# A helical minibinder against an ArsR family regulator

The binder covers a mixed surface on its target, a bacterial ArsR family transcriptional regulator. Several helices and a neighboring pair of strands present small hydrophobic patches among lysines, arginines and uncharged polar groups. The binder, 63 residues long, lays two helices across this surface, with an acidic loop between them.

Target sequence: MEFSETEMELLELQADILKMLSNPKRLAIVHILREQERTVGELIKITGYPAANISQHLSLLKSKGLVVTRREGTYIIYALSSPKLDQACDIMREVLMEQLEHKKNLMAKAM

Starting binder: PPESPEEYNAFLYENLPALEEFARRRAGGDDDDDDDDDFDALDREIEDYVRRRFEEWRRRRRQ

Predicted starting complex, target first:
């Protein structure tokens, strides 16, 4: 079975999104934005990450359409473009937790 | 010297499109996907650009 050209293009775009989510600091920012929109100053305070690091992650996320911005006075406010992004990350975390529990059970049996 | 949140916000307000353009160009690449295997390098490159741009912007404002 071969994928059509259109199907391959969609797979490439999906892979780009998954690459964005492969950094744990970037994932942390996504989880924080799920709860509430934030300025960079708020993200720095919550995470403790350096300002340039936060801005790098946000710029990359924005470039792929995963976050949106608006101006409020003299501040830039960041929000997720879709809450489904963080829901997908939650499902992947659940798979990890299932794998860790399975490994724990195998280790207990080997005793 | 460490920046204040107000100073960094002013930097972003003036420079955000340039930061986003740089990130887009580096993340997208042309047709070559060889950099896909080194996600840490891409992240470091963009962060270095942001840091350098901030220091240049700060220097001009203090003169």
């Amino acid at each position: 079975m071969e994928f059509s050209e259109t199907e391959m293009e969609l797979l490439e775009l999906q892979a780009d999104i998954l690459k964005m989510l492969s950094n744990p600091k970037r994932l942390a920012i996504v989880h924080i934005l799920r709860e509430q929109e934030r300025t960079v100053g708020e993200l720095i305070k919550i995470t403790g990450y350096p300002a340039a690091n936060i801005s790098q992650h946000l710029s990359l996320l924005k470039s792929k359409g995963l976050v949106v911005t608006r101006r409020e006075g003299t501040y830039i406010i960041y929000a997720l473009s879709s809450p489904k992004l963080d829901q997908a990350c939650d499902i992947m975390r659940e798979v990890l937790m299932e794998q860790l529990e399975h490994k724990k059970n195998l280790m207990a049996k080997a005793m | 010297p460490p920046e204040s949140p107000e100073e960094y916000n002013a930097f972003l307000y003036e420079n955000l499109p340039a930061l986003e353009e740089f990130a887009r160009r580096r993340a997208g690449g042309d047709d070559d996907d060889d950099d896909d295997d080194d996600f840490d390098a891409l992240d470091r490159e963009i962060e270095d650009y942001v840091r350098r741009r901030f220091e240049e912007w700060r220097r001009r404002r203090r003169q």

All structures and binding outcomes here come from computation rather than measurement. Each variant is made from, and compared with, the running best, which at first is the starting binder.

## Helix 2 beside the target's Asn53

The first swap is glutamate 47 to glycine. The binder's Glu47 rests against target Ala52, Asn53 and Gln56, and hydrogen-bonds to Asn53. Our model suggests that the swap hinders recognition of the target, and it finds no reliable placement for the variant. Glycine has no side chain to make those contacts, and its flexibility may also loosen the helix.

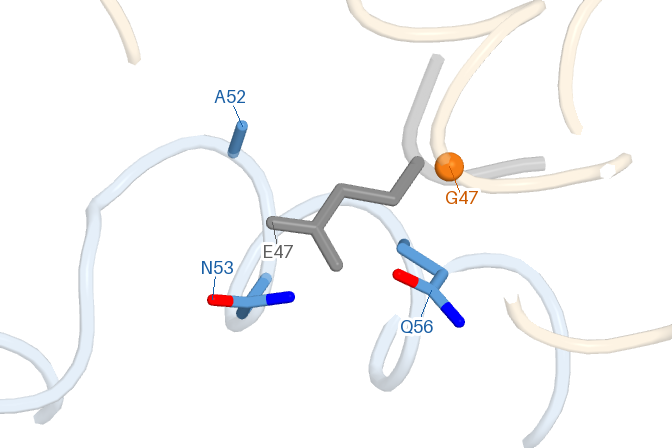
Glutamate 47 to glycine beside target Ala52, Asn53 and Gln56, with the old residue in gray, the new in orange and the target's in blue. Here and below, any dashes link polar atoms that lie close in one sampled model; only those that persist from model to model count as bonds in the text.

Next, glutamate 47 to lysine changes the same contact, alongside leucine 19 to glutamine in helix 1, where the leucine grazes target Ser59. This variant is predicted to lose affinity for the target. Its bound position is uncertain. Lysine cannot accept a hydrogen bond as glutamate can, which may matter, although either swap could be responsible.

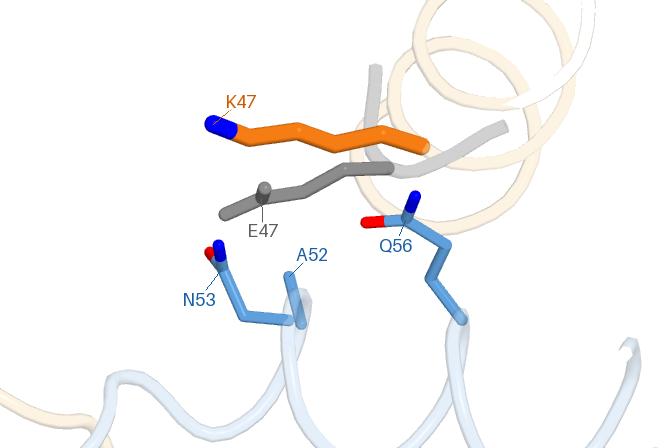
Glutamate 47 to lysine, with target Ala52, Asn53 and Gln56.

Glutamate 47 to tryptophan comes with leucine 16 to phenylalanine, at a position that leans on target Ile76. In the calculations, the pair appears to be neutral, and it is not kept. Binder Trp47 covers the same target residues without the hydrogen bond, while Phe16 reaches target Thr69 as well as Ile76. Elsewhere, helix 1 gains packing and binder Asp43 loses its bond to target Asn23. Added packing may offset lost polar contacts.

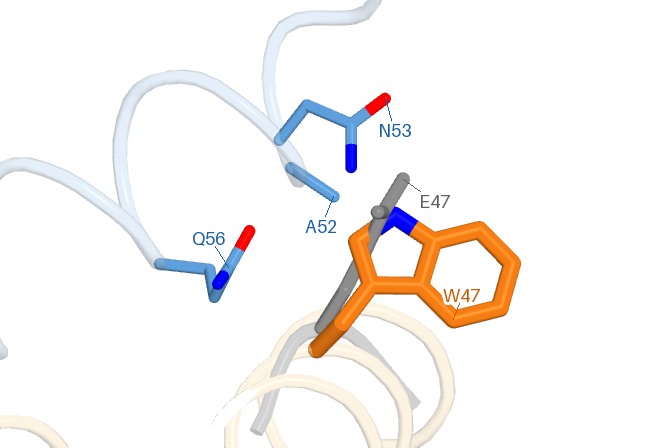
Glutamate 47 to tryptophan, with target Ala52, Asn53 and Gln56.

## Helix 1 along the target's strands

Tyrosine 13 to proline is paired with leucine 19 to tyrosine. Binder Tyr13 lies against target Arg71, Thr74 and Ile76 and hydrogen-bonds to the arginine, whereas Leu19 only brushes target Ser59. Our model suggests that the pair greatly hinders recognition, leaving no convincing complex. Proline is a plausible cause, since it removes the aromatic ring and interrupts the helix's backbone hydrogen bonds, but it is not tested alone.

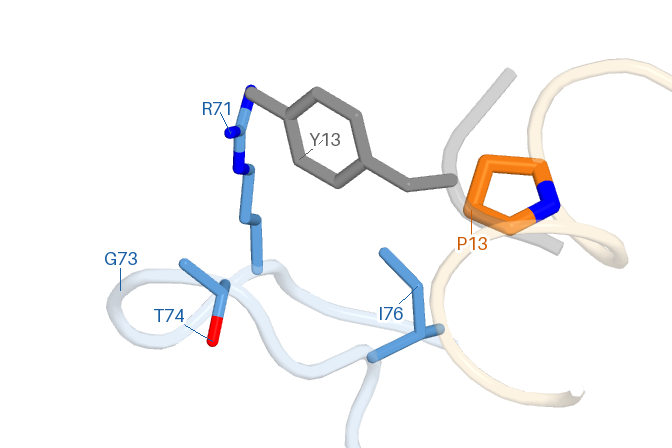
Tyrosine 13 to proline, with target Arg71, Gly73, Thr74 and Ile76.

Asparagine 9 to isoleucine replaces a side chain that hydrogen-bonds to the backbone of target Thr74 and touches Tyr75 next to it. The variant is expected to lose a great deal of affinity, and it cannot be placed reliably. A branched hydrocarbon here probably covers target backbone groups without giving them a hydrogen-bonding partner.

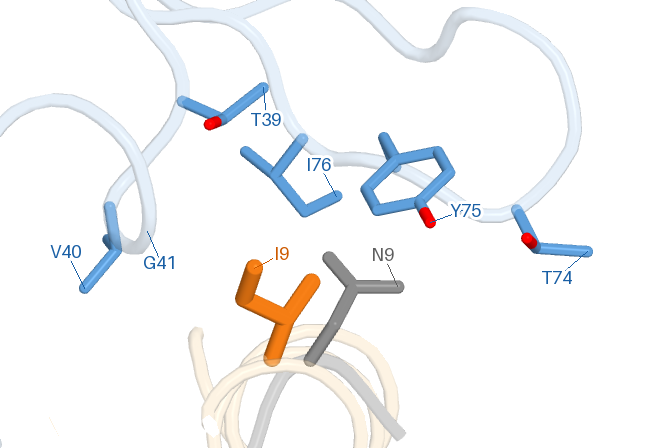
Asparagine 9 to isoleucine, laid onto the earlier design's pose, near target Val40, Gly41, Thr74 and Tyr75.

Asparagine 9 to aspartate alters that same contact with target Thr74 and Tyr75. As modelled, it appears to boost binding, and the variant becomes the running best. Binder Asp9 still touches target Tyr75 but now hydrogen-bonds to the backbone of target Val40 and Gly41. Binder Pro5 settles against target Gly41, Ile44 and Lys45, while binder Tyr8 lets go of target Ser55. The likely reason for the gain is that exposed backbone NH groups at the start of a helix suit a small, negatively charged acceptor.

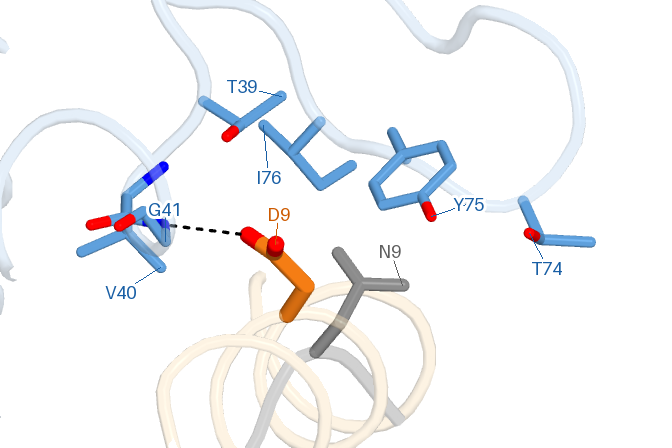
Asparagine 9 to aspartate, with target Thr39, Val40, Gly41, Thr74 and Tyr75.

## Helix 2 facing the target's Arg26 and Gln56

With Asp9 in the binder, leucine 16 to tryptophan is combined with aspartate 43 to asparagine. The leucine touches target Ile76. The aspartate forms a salt bridge with target Arg26 and hydrogen-bonds to target Asn23 and Gln56. Our model suggests that these swaps severely hinder recognition. No dependable structure emerges, so crowding by tryptophan and loss of the charge both remain possible causes.

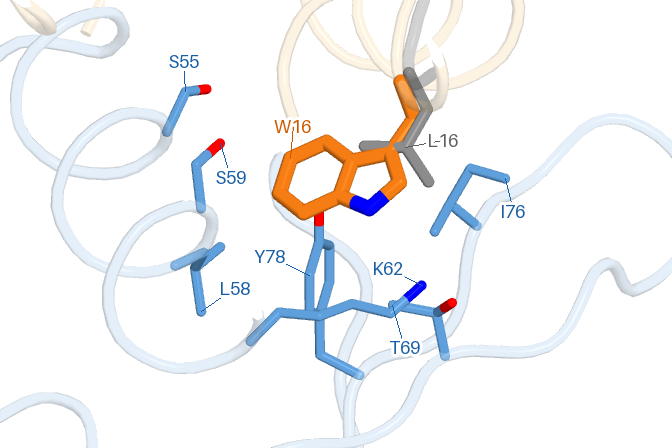
Leucine 16 to tryptophan, laid onto the earlier design's pose, among target Ser59, Lys62, Thr69, Ile76 and Tyr78.

Aspartate 43 to histidine changes the same polar cluster, while proline 5 to serine changes the contact with target Gly41, Ile44 and Lys45. The variant is predicted to lose affinity sharply, and its arrangement on the target is unresolved. It may suffer from giving up a salt bridge and proline's packing together.

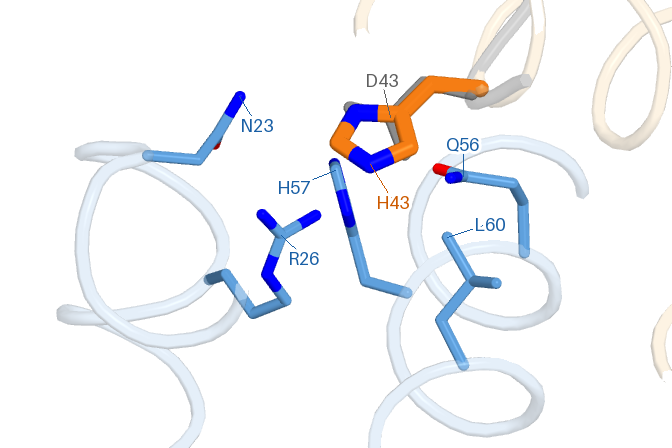
Aspartate 43 to histidine, with target Asn23, Arg26 and Gln56.

Aspartate 43 to tryptophan comes with isoleucine 46 to serine, and both old residues touch target Gln56. In the calculations, the pair appears to be neutral, so the running best stands. Binder Trp43 spreads over target Gln56, His57 and Leu60 and makes a backbone hydrogen bond to that glutamine, which Ser46 hardly reaches. Binder Tyr8 regains target Ser55, while other contacts lapse, including Glu47's bond to target Asn53. The salt bridge from position 43 thus seems replaceable, perhaps by broad packing.

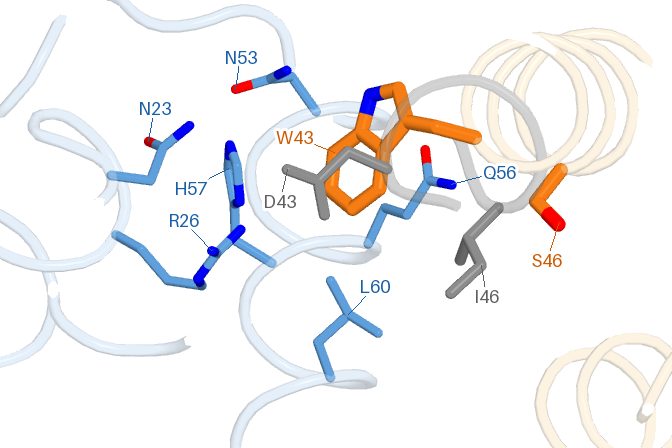
Aspartate 43 to tryptophan and isoleucine 46 to serine, with target Arg26, Gln56, His57 and Leu60.

## Helix 1 from the target's Val40 to Lys62

Tyrosine 8 to arginine accompanies glutamate 47 to asparagine. The tyrosine sits on target Val40, Ile44 and Ala51, and the glutamate on target Ala52, Asn53 and Gln56. Our model suggests that the pair strongly hinders recognition, and it gives no trustworthy pose. Arginine's charge probably suits the nonpolar patch poorly, and asparagine may be too short to replace glutamate. Their effects cannot be separated.

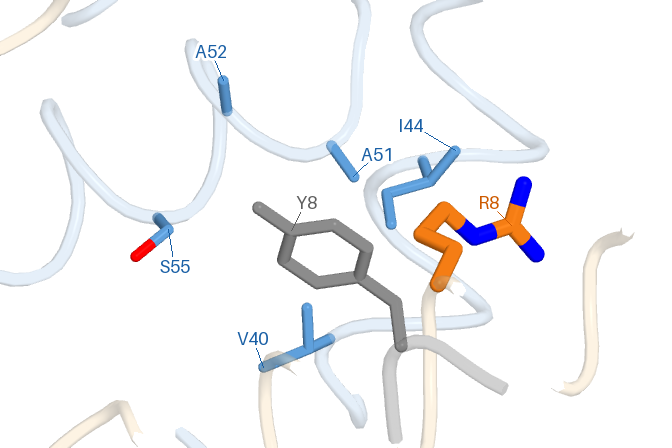
Tyrosine 8 to arginine, with target Val40, Ile44, Ala51 and Ser55.

Glutamate 20 to arginine replaces a residue that lies along target Lys62 and forms a salt bridge with it. This variant is expected to lose much of its affinity. Although its pose is uncertain, the single swap supports a simple inference: attraction to the lysine has become repulsion.

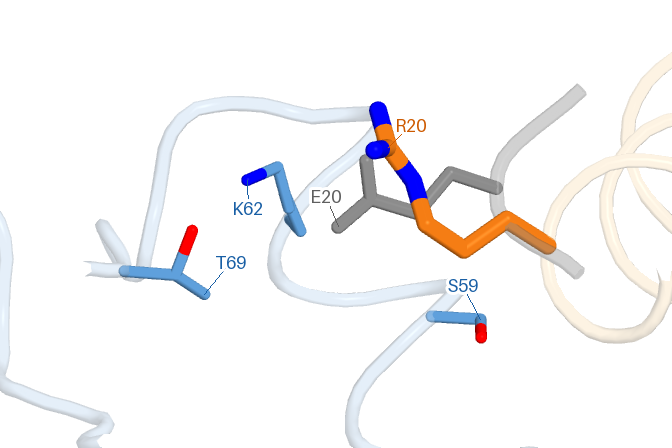
Glutamate 20 to arginine, with target Ser59, Lys62 and Thr69.

Glutamate 20 to serine changes that salt-bridging residue again, now with aspartate 9 to glycine at the contact with the backbone of target Val40 and Gly41. As modelled, the pair appears to compromise binding badly, with no settled complex. Neither replacement offers a carboxylate, so lost polar anchoring at either site could explain the result.

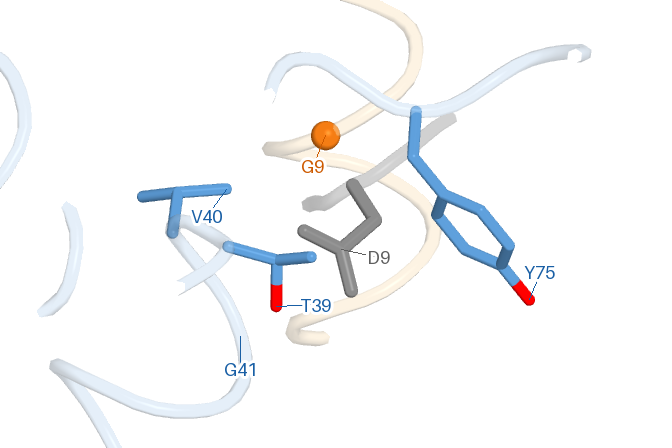
Aspartate 9 to glycine, with target Thr39, Val40, Gly41 and Tyr75.

Tyrosine 8 to phenylalanine comes with aspartate 34 to threonine. The tyrosine touches target Val40, Ile44 and Ala51, while the loop aspartate has no lasting partner on the target. Our model suggests that the pair enhances recognition, and both swaps enter the running best. Binder Phe8 rests on target Val40, Ala51 and Ser55, and Thr34 skims target Lys19. A ring without a hydroxyl may suit this largely nonpolar patch, but the loop swap could also contribute.

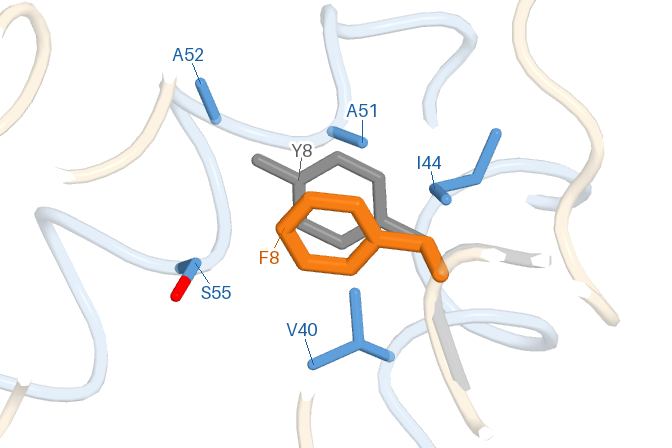
Tyrosine 8 to phenylalanine, with target Val40, Ile44, Ala51 and Ser55.

## The acidic loop and helix 2

Aspartate 30 to leucine changes a loop residue with no persistent target contact. The variant is predicted to keep the affinity of the running best and is not adopted. Leucine finds no steady partner either, which probably explains why so different a side chain matters so little.

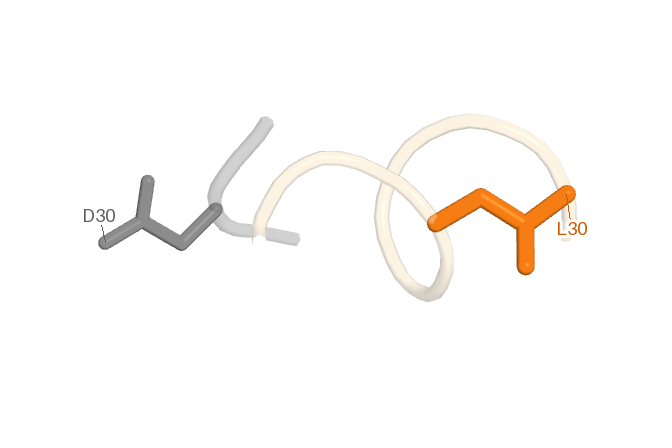
Aspartate 30 to leucine, with the old binder laid onto the new pose and no target residue near enough to draw.

Aspartate 43 to glycine is combined with valine 50 to isoleucine. The aspartate engages target Asn23, Arg26 and Gln56, and the valine touches target Ala52. In the calculations, the pair appears to boost binding, and it is carried forward as the running best. Binder Gly43 scarcely meets the target, but Ile50 extends across target Ala52, Ser55 and Gln56. Binder Asp40 takes over the bonds to target Asn23 and Arg26. Binder Phe39 also gains target Lys64, while Ala23 leaves target Ser59. Wider packing and a substitute acid plausibly explain the gain, though neither swap is isolated.

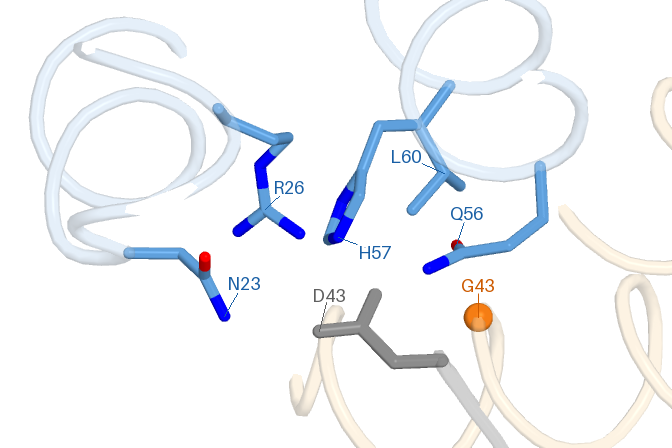
Aspartate 43 to glycine, with target Asn23, Arg26, Gln56 and Leu60.

Phenylalanine 39 to valine is paired with glutamate 47 to tryptophan. The phenylalanine nestles among target Lys19, Met20, Leu60 and Lys64, and the glutamate still hydrogen-bonds to target Asn53. Our model suggests that the pair hinders recognition. Binder Val39 no longer reaches target Lys64, and Trp47 keeps the packing but not the hydrogen bond, although Phe8 gains target Ala52. Since Trp47 appeared earlier in a neutral pair, the smaller residue at 39 is suspect, but the backgrounds differ.

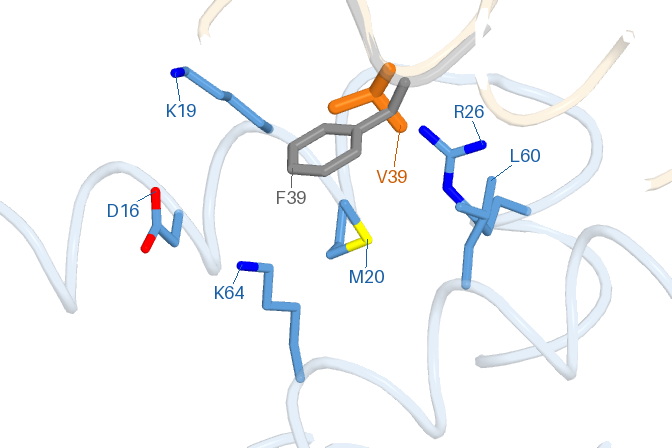
Phenylalanine 39 to valine, with target Lys19, Met20, Leu60 and Lys64.

Aspartate 36 to glutamate lengthens another loop residue that lacks a regular target contact. The variant is expected to match the affinity of the running best, which stays unchanged. Glutamate keeps the charge and makes no lasting contact, so the interface probably sees little difference.

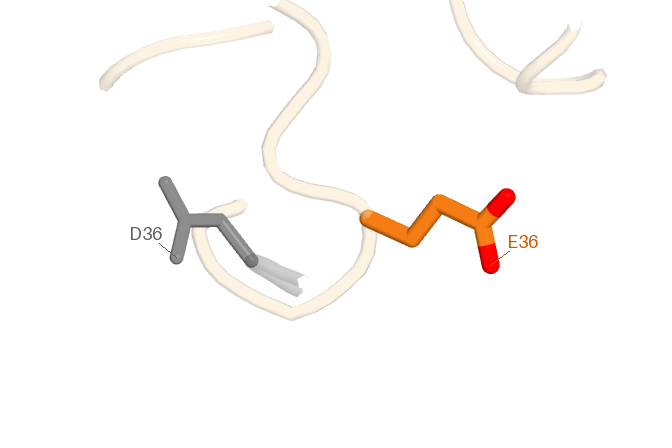
Aspartate 36 to glutamate, with the old binder laid onto the new pose and no target residue within drawing distance.

## Helix 1 beside the target's Arg71

Tyrosine 13 to phenylalanine comes with arginine 51 to glutamate. Binder Tyr13 now lies against target Arg71, Thr74 and Tyr75, with a backbone hydrogen bond to that arginine and a bond to the backbone of target Gly73. Binder Arg51 just reaches target Ala52. As modelled, the pair appears to be neutral and is not kept. Binder Phe13 retains everything but the Gly73 bond, and Glu51 rests on target Ala52. The hydroxyl seems dispensable, unless the second swap masks its loss.

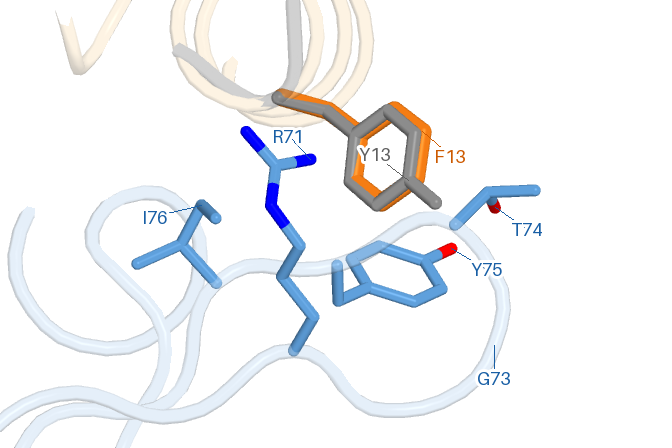
Tyrosine 13 to phenylalanine, with target Arg71, Gly73, Thr74 and Tyr75.

Tyrosine 13 to glutamine changes the same contacts, together with proline 17 to glutamate, where the proline lightly touches target Arg71. Our model suggests that the pair greatly hinders recognition. Binder Gln13 hydrogen-bonds to target Arg71 and Gly73 and touches Thr74, but no longer lies against target Arg71 or Tyr75. Binder Glu17 has no stable target contact. Hydrogen bonds apparently do not replace the ring's broad face, though the swap at 17 may share the blame.

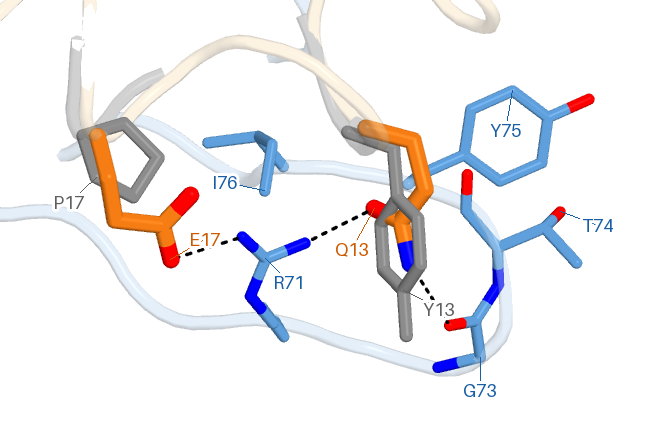
Tyrosine 13 to glutamine and proline 17 to glutamate, with target Arg71, Gly73, Thr74 and Tyr75.

## The whole interface

The best design overall carries tyrosine 8 to phenylalanine, asparagine 9 to aspartate, aspartate 34 to threonine, aspartate 43 to glycine and valine 50 to isoleucine. It is predicted to bind far better than the starting binder, with a confidently modelled interface.

Final binder: PPESPEEFDAFLYENLPALEEFARRRAGGDDDDTDDDDFDALGREIEDYIRRRFEEWRRRRRQ

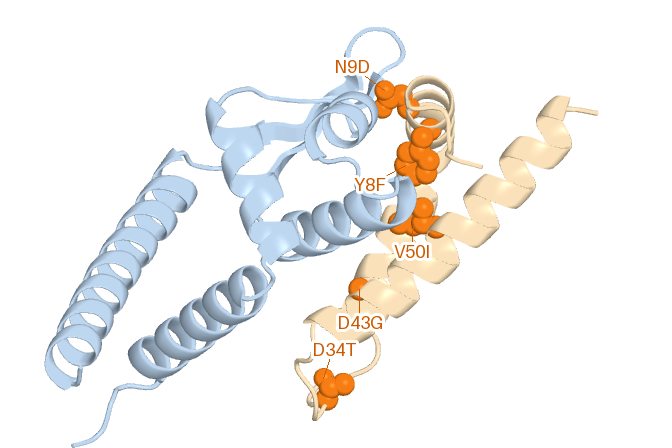
The final complex, with the target in pale blue, the binder in pale orange and the side chains that differ from the start as orange spheres.

On the binder's helix 1, the predictions favor aspartate at 9 for the backbone of target Val40 and Gly41, and glutamate at 20 for target Lys62. Single swaps support both choices. Paired swaps point, less directly, to aromatic rings at 8, against target Val40 and Ala51, and at 13, against target Arg71 and Tyr75.

On helix 2, they favor a large hydrophobic residue at 39 beside target Met20 and Leu60, glutamate at 47 for target Asn53, and isoleucine at 50 across target Ala52, Ser55 and Gln56. The best design also offers target Arg26 an acid, from position 40 rather than 43. Loop positions 30 and 36 seem to matter little.

The predictions argue against a positive charge at binder position 20, a hydrophobic side chain at 9 and glycine at 47. More tentatively, they argue against a charge at 8, a smaller side chain at 39, and proline or glutamine in place of the aromatic ring at 13.